# Changes to a minibinder against a Parvibaculum MPN domain-containing protein

The target was an MPN domain-containing protein from Parvibaculum.

Target sequence: MHRPRKLLELTLARRARLLIAADARARFPEECCGLLIGVLRAGKAHVTRVVPAANVAPPARRRRHFEIDPGALFAVRRTLRESGATRHREAILGYFHSHPGGNALPSGADLAGAHEVGLVTLIAAPPRKAGVVPLRAWLRLGGGPSSRFRPLKITTDL

Starting binder sequence: SELAARFLLDVGFDGPVDEKKIRKVIRDFAKEYGVKAKKLSKAVVKLAKKAAAKIAEAADDEDSLERAYSEVIKKARSPEFRKLFDDS

Here is the predicted structure of the unmutated complex.
Amino acid sequence: MHRPRKLLELTLARRARLLIAADARARFPEECCGLLIGVLRAGKAHVTRVVPAANVAPPARRRRHFEIDPGALFAVRRTLRESGATRHREAILGYFHSHPGGNALPSGADLAGAHEVGLVTLIAAPPRKAGVVPLRAWLRLGGGPSSRFRPLKITTDL
Amino acid sequence: SELAARFLLDVGFDGPVDEKKIRKVIRDFAKEYGVKAKKLSKAVVKLAKKAAAKIAEAADDEDSLERAYSEVIKKARSPEFRKLFDDS
Repeated sequence: MHRPRKLLELTLARRARLLIAADARARFPEECCGLLIGVLRAGKAHVTRVVPAANVAPPARRRRHFEIDPGALFAVRRTLRESGATRHREAILGYFHSHPGGNALPSGADLAGAHEVGLVTLIAAPPRKAGVVPLRAWLRLGGGPSSRFRPLKITTDL
Repeated sequence: SELAARFLLDVGFDGPVDEKKIRKVIRDFAKEYGVKAKKLSKAVVKLAKKAAAKIAEAADDEDSLERAYSEVIKKARSPEFRKLFDDS
């Protein structure tokens, strides 16, 4: 599975956007987290669905930390392998989580994480009194000391 | 659990639903997650209808829609609803 380093744009299915935003609201003031699933075609990432996962970080840390339930990861990988002929190259494109006490910018902990270069990171800002939950998307570049995030433009499909 | 939340959101996504749509979503969900479709009986259909109705009331405003989906997720994670999936 190749992830282009020059990816500039991410298309997010409307249902995927709503589910992420709703999960961020429902988990507030703890971090929500989950998997982004979709396809890479012609240097564009299309998130077609998401899989919310339990945040298995210790309860005292969940306001500023997330750990995706490994069971969810294994289940998704099995489902993608078993459905390969019917879902044409769907893969895990990356992960989402929320920042209940901050903004949709990657934190130092996000940079230090063990995620692969080329994965998408989608971050939900805190729920507002009015308006939708803000979402920002990022592409992980570099590794180790040169690890960084580059913003991706989000567009929403119907 | 998280599985139940995904089920309720799948049912409610495209606005008002009828029994046919609900049963289709139940069959697709059961196939994907190995849950027996017949065990997802009247109680699940009733809750799915309530979720769909709540989402339909909010359909024209994205802010309201997010809040409606959030309430469905909270309900799906409740001990009451989890028992409908975990005991089957």

All structures and effects on binding described here were predicted by computation, and none was measured.

## Mutant 1: D63N and E66N

Two acidic residues on binder helix 4 became neutral asparagines. D63 had formed a salt bridge with target R25 and a hydrogen bond to the G131 backbone, while E66 had paired with target R17 and R25 and bonded to the V133 backbone.

The changes were predicted to impair binding severely, and the starting design remained the parent sequence. The mutant could not be placed reliably on the target. Losing negative charge beside the arginines was a plausible cause, though neither change was tested alone.

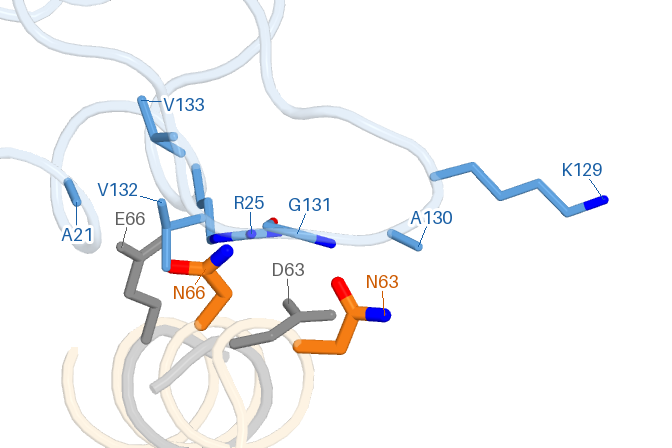
D63N and E66N overlaid on the parent's pose near target R25, G131 and V133, with old side chains gray, new ones orange and target residues blue. Only one of the repeated predictions is pictured each time, with dashes for its possible hydrogen bonds; the description keeps to bonds found in a majority of the models.

## Mutant 2: R6N and R67I

Binder R6, on helix 1, had rested against target V51 and P52, close to R49. Binder R67, on helix 4, had lain against target R25 and hydrogen-bonded to the backbone of R128 and K129.

Together the changes were predicted to improve binding, and both entered the parent sequence. N6 hydrogen-bonded to the target's P52 backbone, and I67 kept the contact with R25. Each change removed a positive charge near a target arginine, so reduced repulsion at either site could have helped.

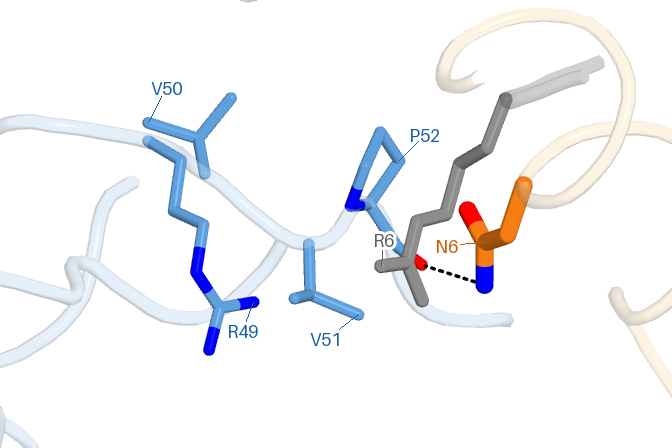
R6N beside target R49, V51 and P52.

## Mutant 3: I73L

On binder helix 4, I73 had touched target A22, D23 and A26. Leucine was predicted to improve binding and was carried forward. It touched A22 and D23 but no longer A26, so added contact did not explain the gain. Leucine branches farther from the backbone and may have suited the helix better.

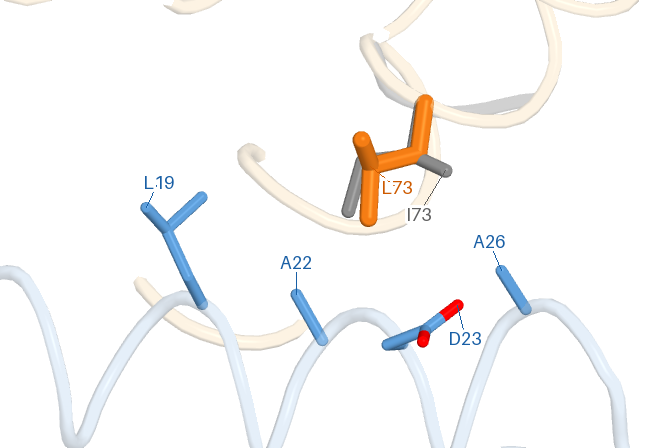
I73L among target L19, A22, D23 and A26.

## Mutant 4: L3H and A59I

Neither L3, on binder helix 1, nor A59, in a binder loop, had made steady contact with the target. This pair was predicted to impair binding greatly and was dropped.

H3 still had no steady partner, and I59 only grazed target R14. Contacts shifted elsewhere, with binder N6 and L9 losing hydrogen bonds to target P52 and R15 while other contacts formed. The cause was unclear and possibly indirect.

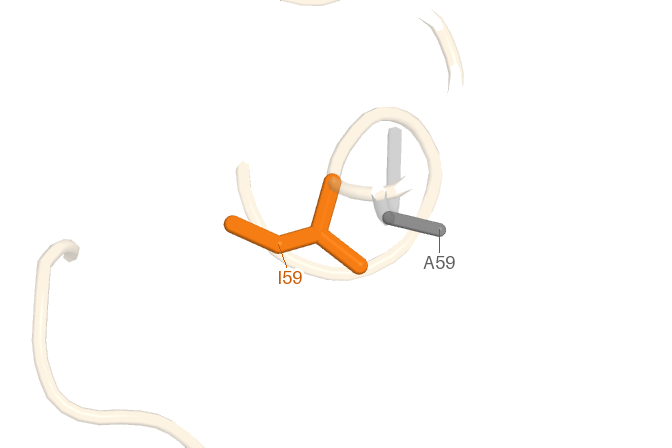
A59I, with no target residue near enough to be drawn.

## Mutant 5: E62Y

Binder E62, on helix 4, had formed salt bridges with target R14 and R17. Tyrosine was predicted to impair binding sharply, so glutamate stayed. No dependable bound arrangement emerged. As a lone change, this suggested that the arginines needed an acidic partner, although the ring's bulk may also have mattered.

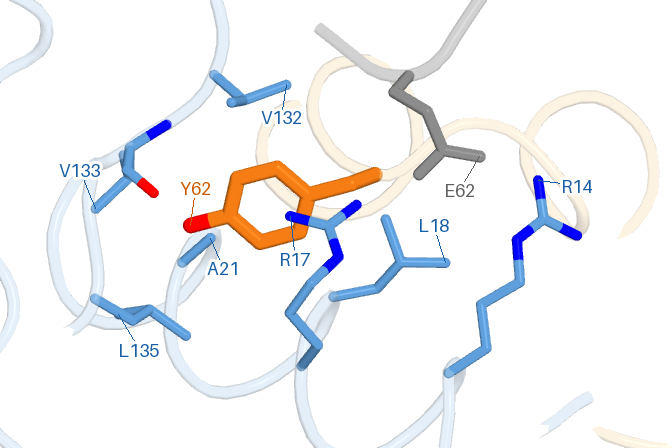
E62Y overlaid on the parent's pose near target R14, R17 and L18.

## Mutant 6: E66M and S70V

On binder helix 4, E66 had bridged target R17 and R25, and S70 had sat against target A22 and A26. The combination was predicted to impair binding strongly and was not kept.

M66 touched target A21, A22 and R25 but lacked the salt bridges and the V133 hydrogen bond. V70 met A22, R25 and A26. Nonpolar contact probably could not replace the charge pairing, and branched valine may have added a cost.

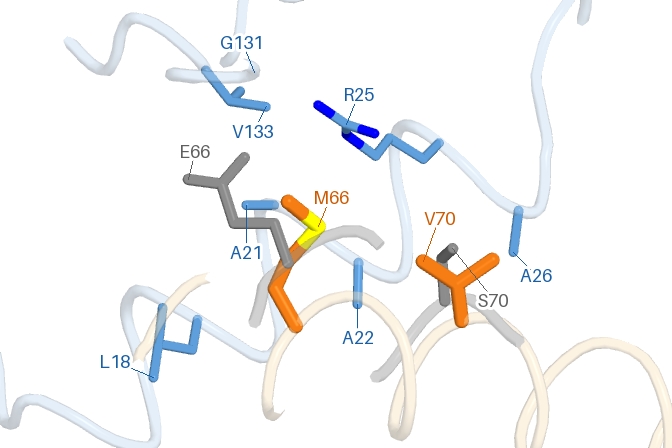
E66M and S70V facing target A21, A22, R25 and A26.

## Mutant 7: V45I and D63E

V45, on binder helix 3, had no steady target contact, while D63, on helix 4, lay against target G131 and V132 in the parent sequence. These changes were predicted to improve binding, and both were adopted.

I45 stayed out of the interface, E63 touched target A130 and G131, and binder S70 gained a hydrogen bond to the target's A26 backbone. The longer acid may have fitted the target loop better, but an internal effect of I45 could not be excluded.

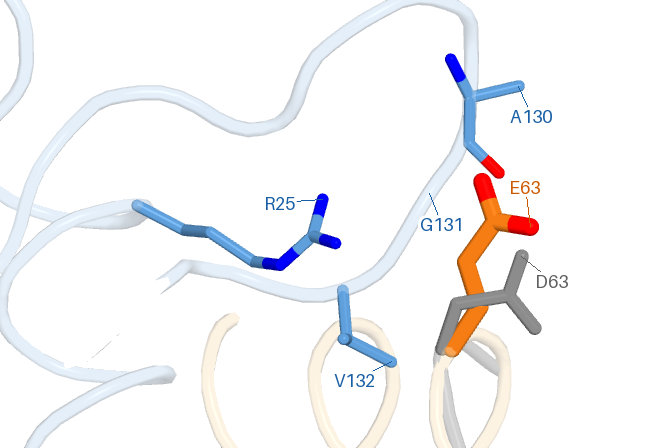
D63E near target R25, A130, G131 and V132.

## Mutant 8: I67Q and S70E

Both residues on binder helix 4 had touched target R25, with S70 also contacting A22 and hydrogen-bonding to the A26 backbone. The changes were predicted to impair binding heavily, leaving the parent sequence as it was.

Q67 only brushed R25. E70 lay against A22, R25 and A26 without the hydrogen bond. Weaker contact at 67 or crowding at 70 could have been responsible.

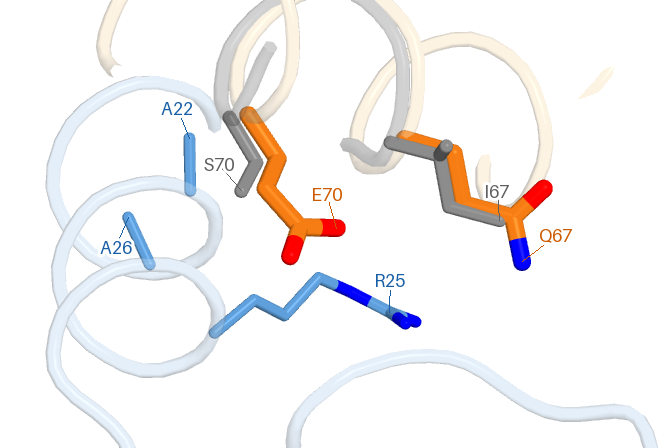
I67Q and S70E opposite target A22, R25 and A26.

## Mutant 9: Y69E

Y69, on binder helix 4, had covered target L18 and L19. Glutamate here was predicted to impair binding severely and was discarded. The binder's position on the target became uncertain. A charged side chain was probably a poor substitute for an aromatic ring against these leucines, even on an arginine-rich target.

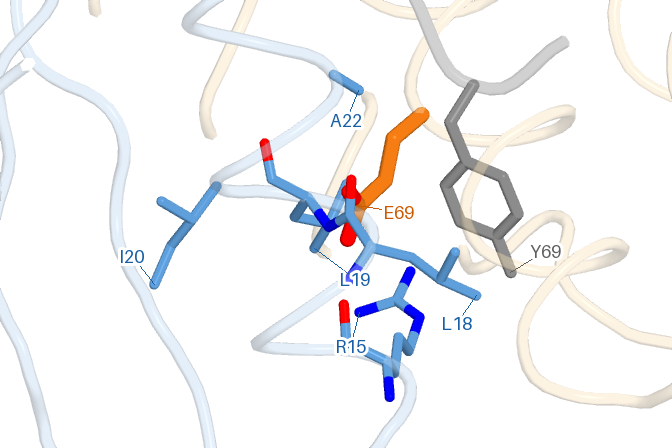
Y69E overlaid on the parent's pose near target R15, L18 and L19.

## Mutant 10: I67Y and L73M

On binder helix 4, I67 had contacted target R25, and L73 had contacted A22 and D23. Replacing both was predicted to impair binding, so neither change was retained.

Y67 added a hydrogen bond to target R25, and M73 additionally reached L19. These contacts did not account for the result, though ordering a flexible methionine may have carried a cost.

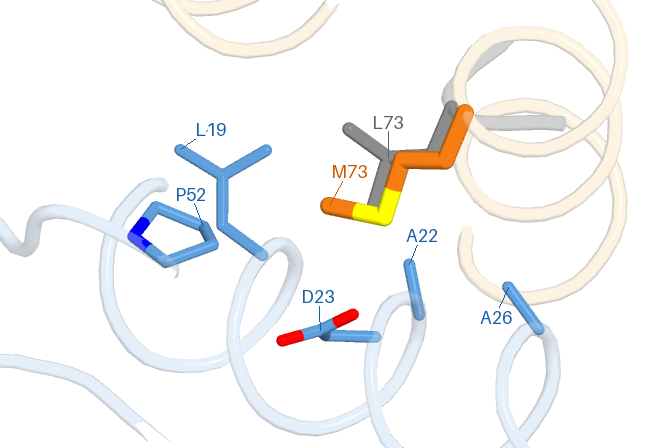
L73M beside target L19, A22 and D23.

## Mutant 11: S70A

Binder S70, on helix 4, had nestled against target A22 and R25 and hydrogen-bonded to the A26 backbone. Alanine was predicted to leave binding essentially unchanged, and the parent sequence kept serine.

A70 still touched A22 and R25 but lost the hydrogen bond, while binder E63 gained one to the target's G131 backbone. Small size seemed to matter more here than the hydroxyl.

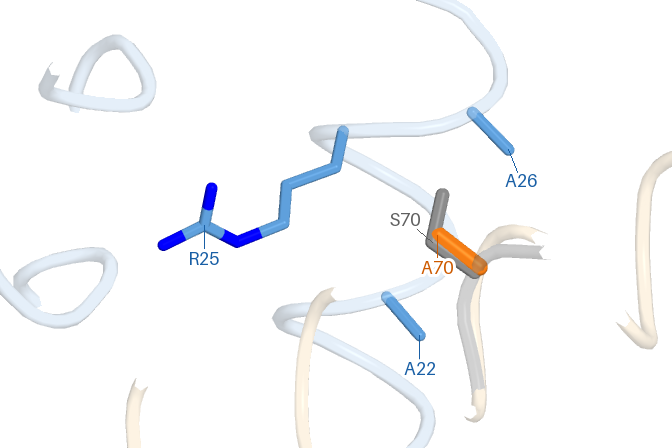
S70A against target A22, R25 and A26.

## Mutant 12: Y33R

Y33, on binder helix 2, had made only glancing contact with target R78. Arginine was predicted to improve binding and joined the parent sequence. R33 had no steady target partner, so the contacts left this gain unexplained.

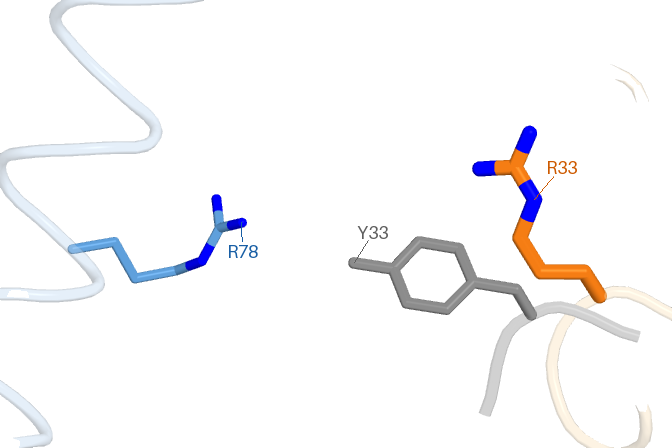
Y33R shown with target R78.

## Mutant 13: A59G and E66A

Binder loop residue A59 had grazed target R14. E66, on helix 4, had paired with target R17 and R25 and bonded to the V133 backbone. Trimming both side chains was predicted to impair binding, and the mutant was set aside.

G59 made no steady contact, A66 scarcely reached target A22 and R25, and binder S70 lost its hydrogen bonds to the target backbone. Removal of the acid was the likelier cause, though it was not isolated.

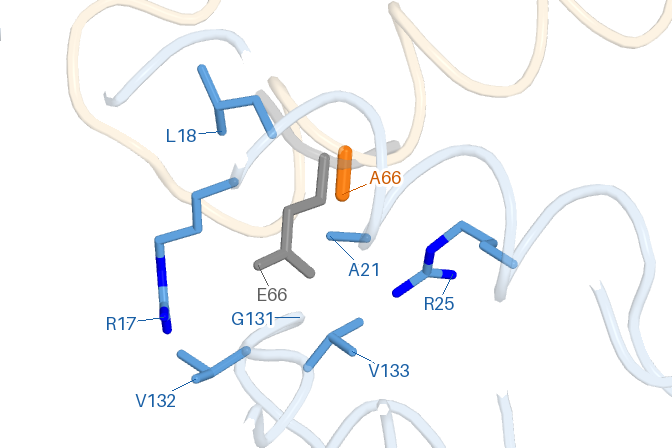
E66A near target R17, A21, R25 and V133.

## Mutant 14: F13W

F13, in a binder loop, had lightly brushed target R15 and L19. The larger tryptophan was predicted to impair binding, so phenylalanine remained. W13 made the same faint contacts, and binder N6 regained its hydrogen bond to target P52. Neither explained the loss.

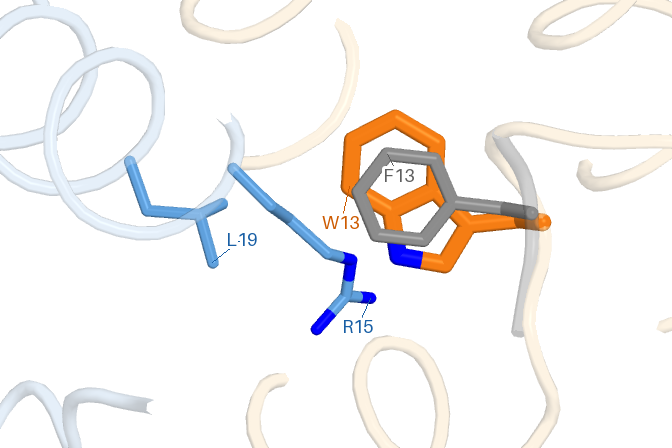
F13W beside target R15 and L19.

## Mutant 15: E66L and I67Q

Of these neighbors on binder helix 4, E66 had formed salt bridges with target R17 and R25, and I67 had leaned on R25. Changing them was predicted to impair binding greatly, and the parent sequence stood.

L66 touched target L18, A21 and R25, Q67 hydrogen-bonded to R25, and binder E63 gained a salt bridge with it. These apparently did not compensate for the lost E66 interactions, although Q67 may have shared the blame.

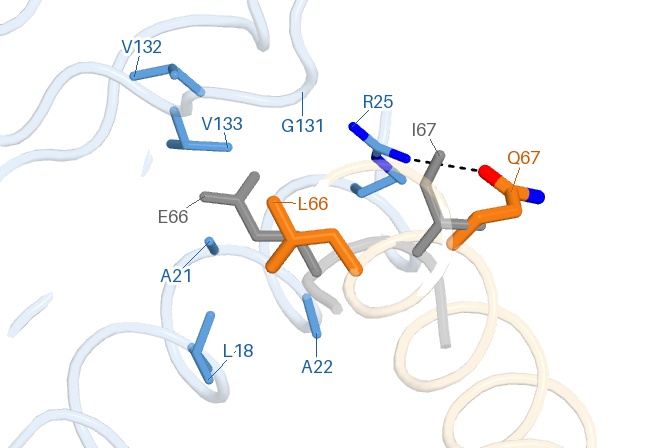
E66L and I67Q near target L18, A21, R25 and V133.

## Mutant 16: S70Q

In the parent sequence, S70 on helix 4 hydrogen-bonded to the backbone of target A22 and A26 and touched R25. Glutamine was predicted to impair binding drastically and was not adopted. No reliable complex was obtained. Since alanine had been tolerated, glutamine was probably too large for the gap between the helices.

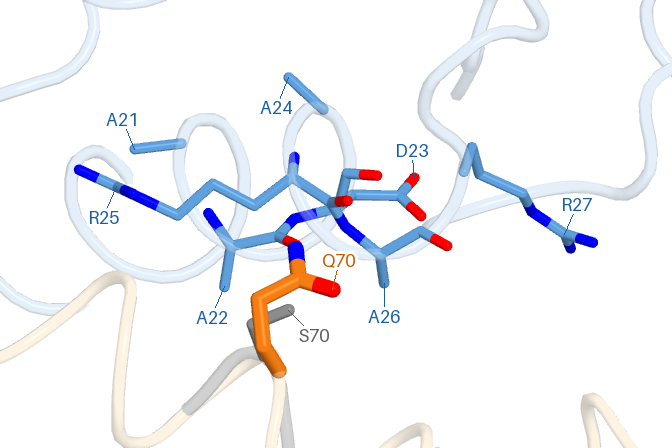
S70Q overlaid on the parent's pose near target A22, R25 and A26.

## Mutant 17: D14E and S70N

Binder loop residue D14 had formed a salt bridge with target R15, and S70, on helix 4, had bonded to the target backbone at A22 and A26. The two changes were predicted to impair binding severely, and both were dropped.

The mutant's placement was too uncertain to assign contacts. Crowding at 70 would fit the earlier mutants, but lengthening residue 14 could also have contributed.

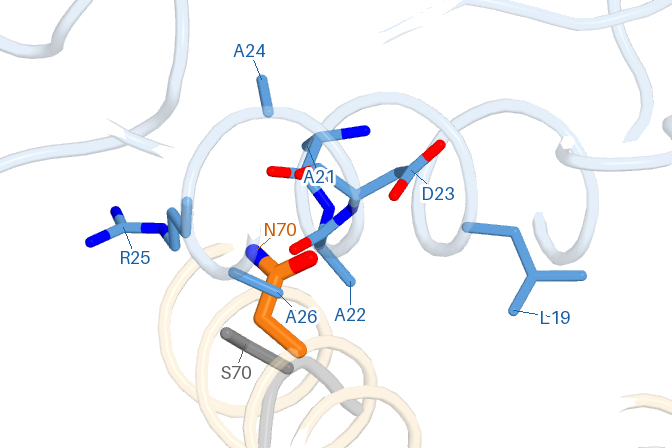
S70N overlaid on the parent's pose near target A22, D23, R25 and A26.

## Mutant 18: R77K

R77, on binder helix 4, had formed a salt bridge with target D23 and lain against R27 despite their like charges. Lysine was predicted to impair binding, so arginine stayed.

K77 kept the salt bridge and remained near the charge of R27 but no longer rested against it. Arginine's flat guanidinium group may have offered a contact that lysine could not.

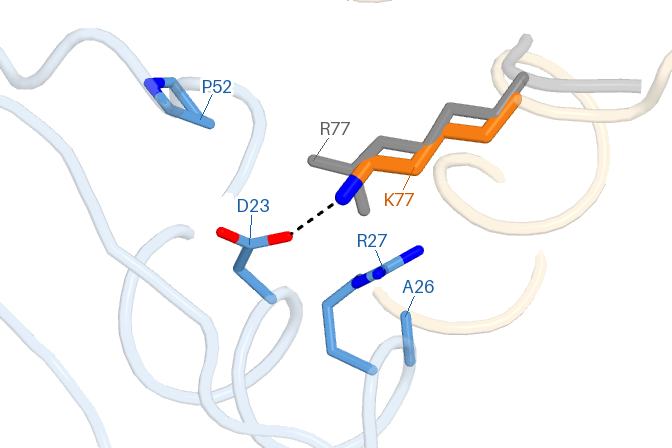
R77K beside target D23, A26 and R27.

## The final design

The best design was mutant 12, carrying R6N, Y33R, V45I, D63E, R67I and I73L. Together these changes were predicted to improve binding greatly over the start, and the interface was modelled with confidence.

Final binder sequence: SELAANFLLDVGFDGPVDEKKIRKVIRDFAKERGVKAKKLSKAVIKLAKKAAAKIAEAADDEESLEIAYSEVLKKARSPEFRKLFDDS

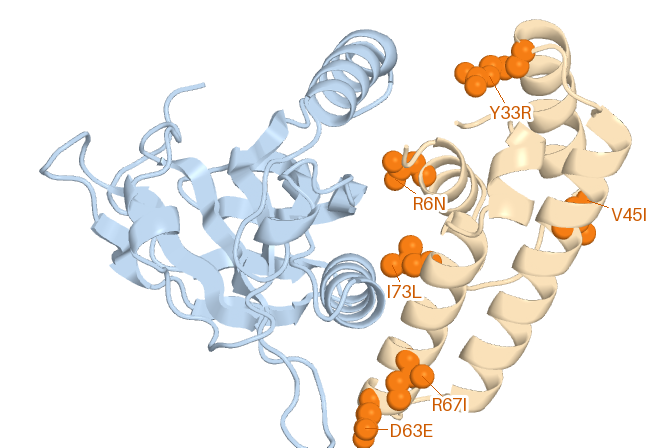
The final complex, with the target pale blue, the binder pale orange and side chains that differ from the start as orange spheres.

## What the predictions favored

Binder helix 4 carried most of the interface, lying along the target helix from R14 to R27. The predictions favored glutamates at binder positions 62 and 66, facing target R14, R17 and R25. Every mutant that replaced either fared worse, though 66 was never changed alone. Farther along, they favored aromatic Y69 over target L18 and L19, a small serine or alanine at 70, leucine at 73 against target A22 and D23, and arginine at 77 beside D23 and R27.

Binder E2 and D14 added salt bridges to target R27 and R15, and binder L9 contacted target L19 and P52, but none was tested alone. Neutral N6 and I67 were preferred as a pair to arginines near the target's positive charges. E63 was favored together with I45, and R33 for no evident reason.

The predictions argued against removing the binder's acids opposite the target arginines, placing an acid on the leucine patch, or enlarging residue 70. Larger aromatics brought no predicted benefit at 13, or at 67 alongside L73M. Overall, matching charge and size appeared to matter more than adding contacts.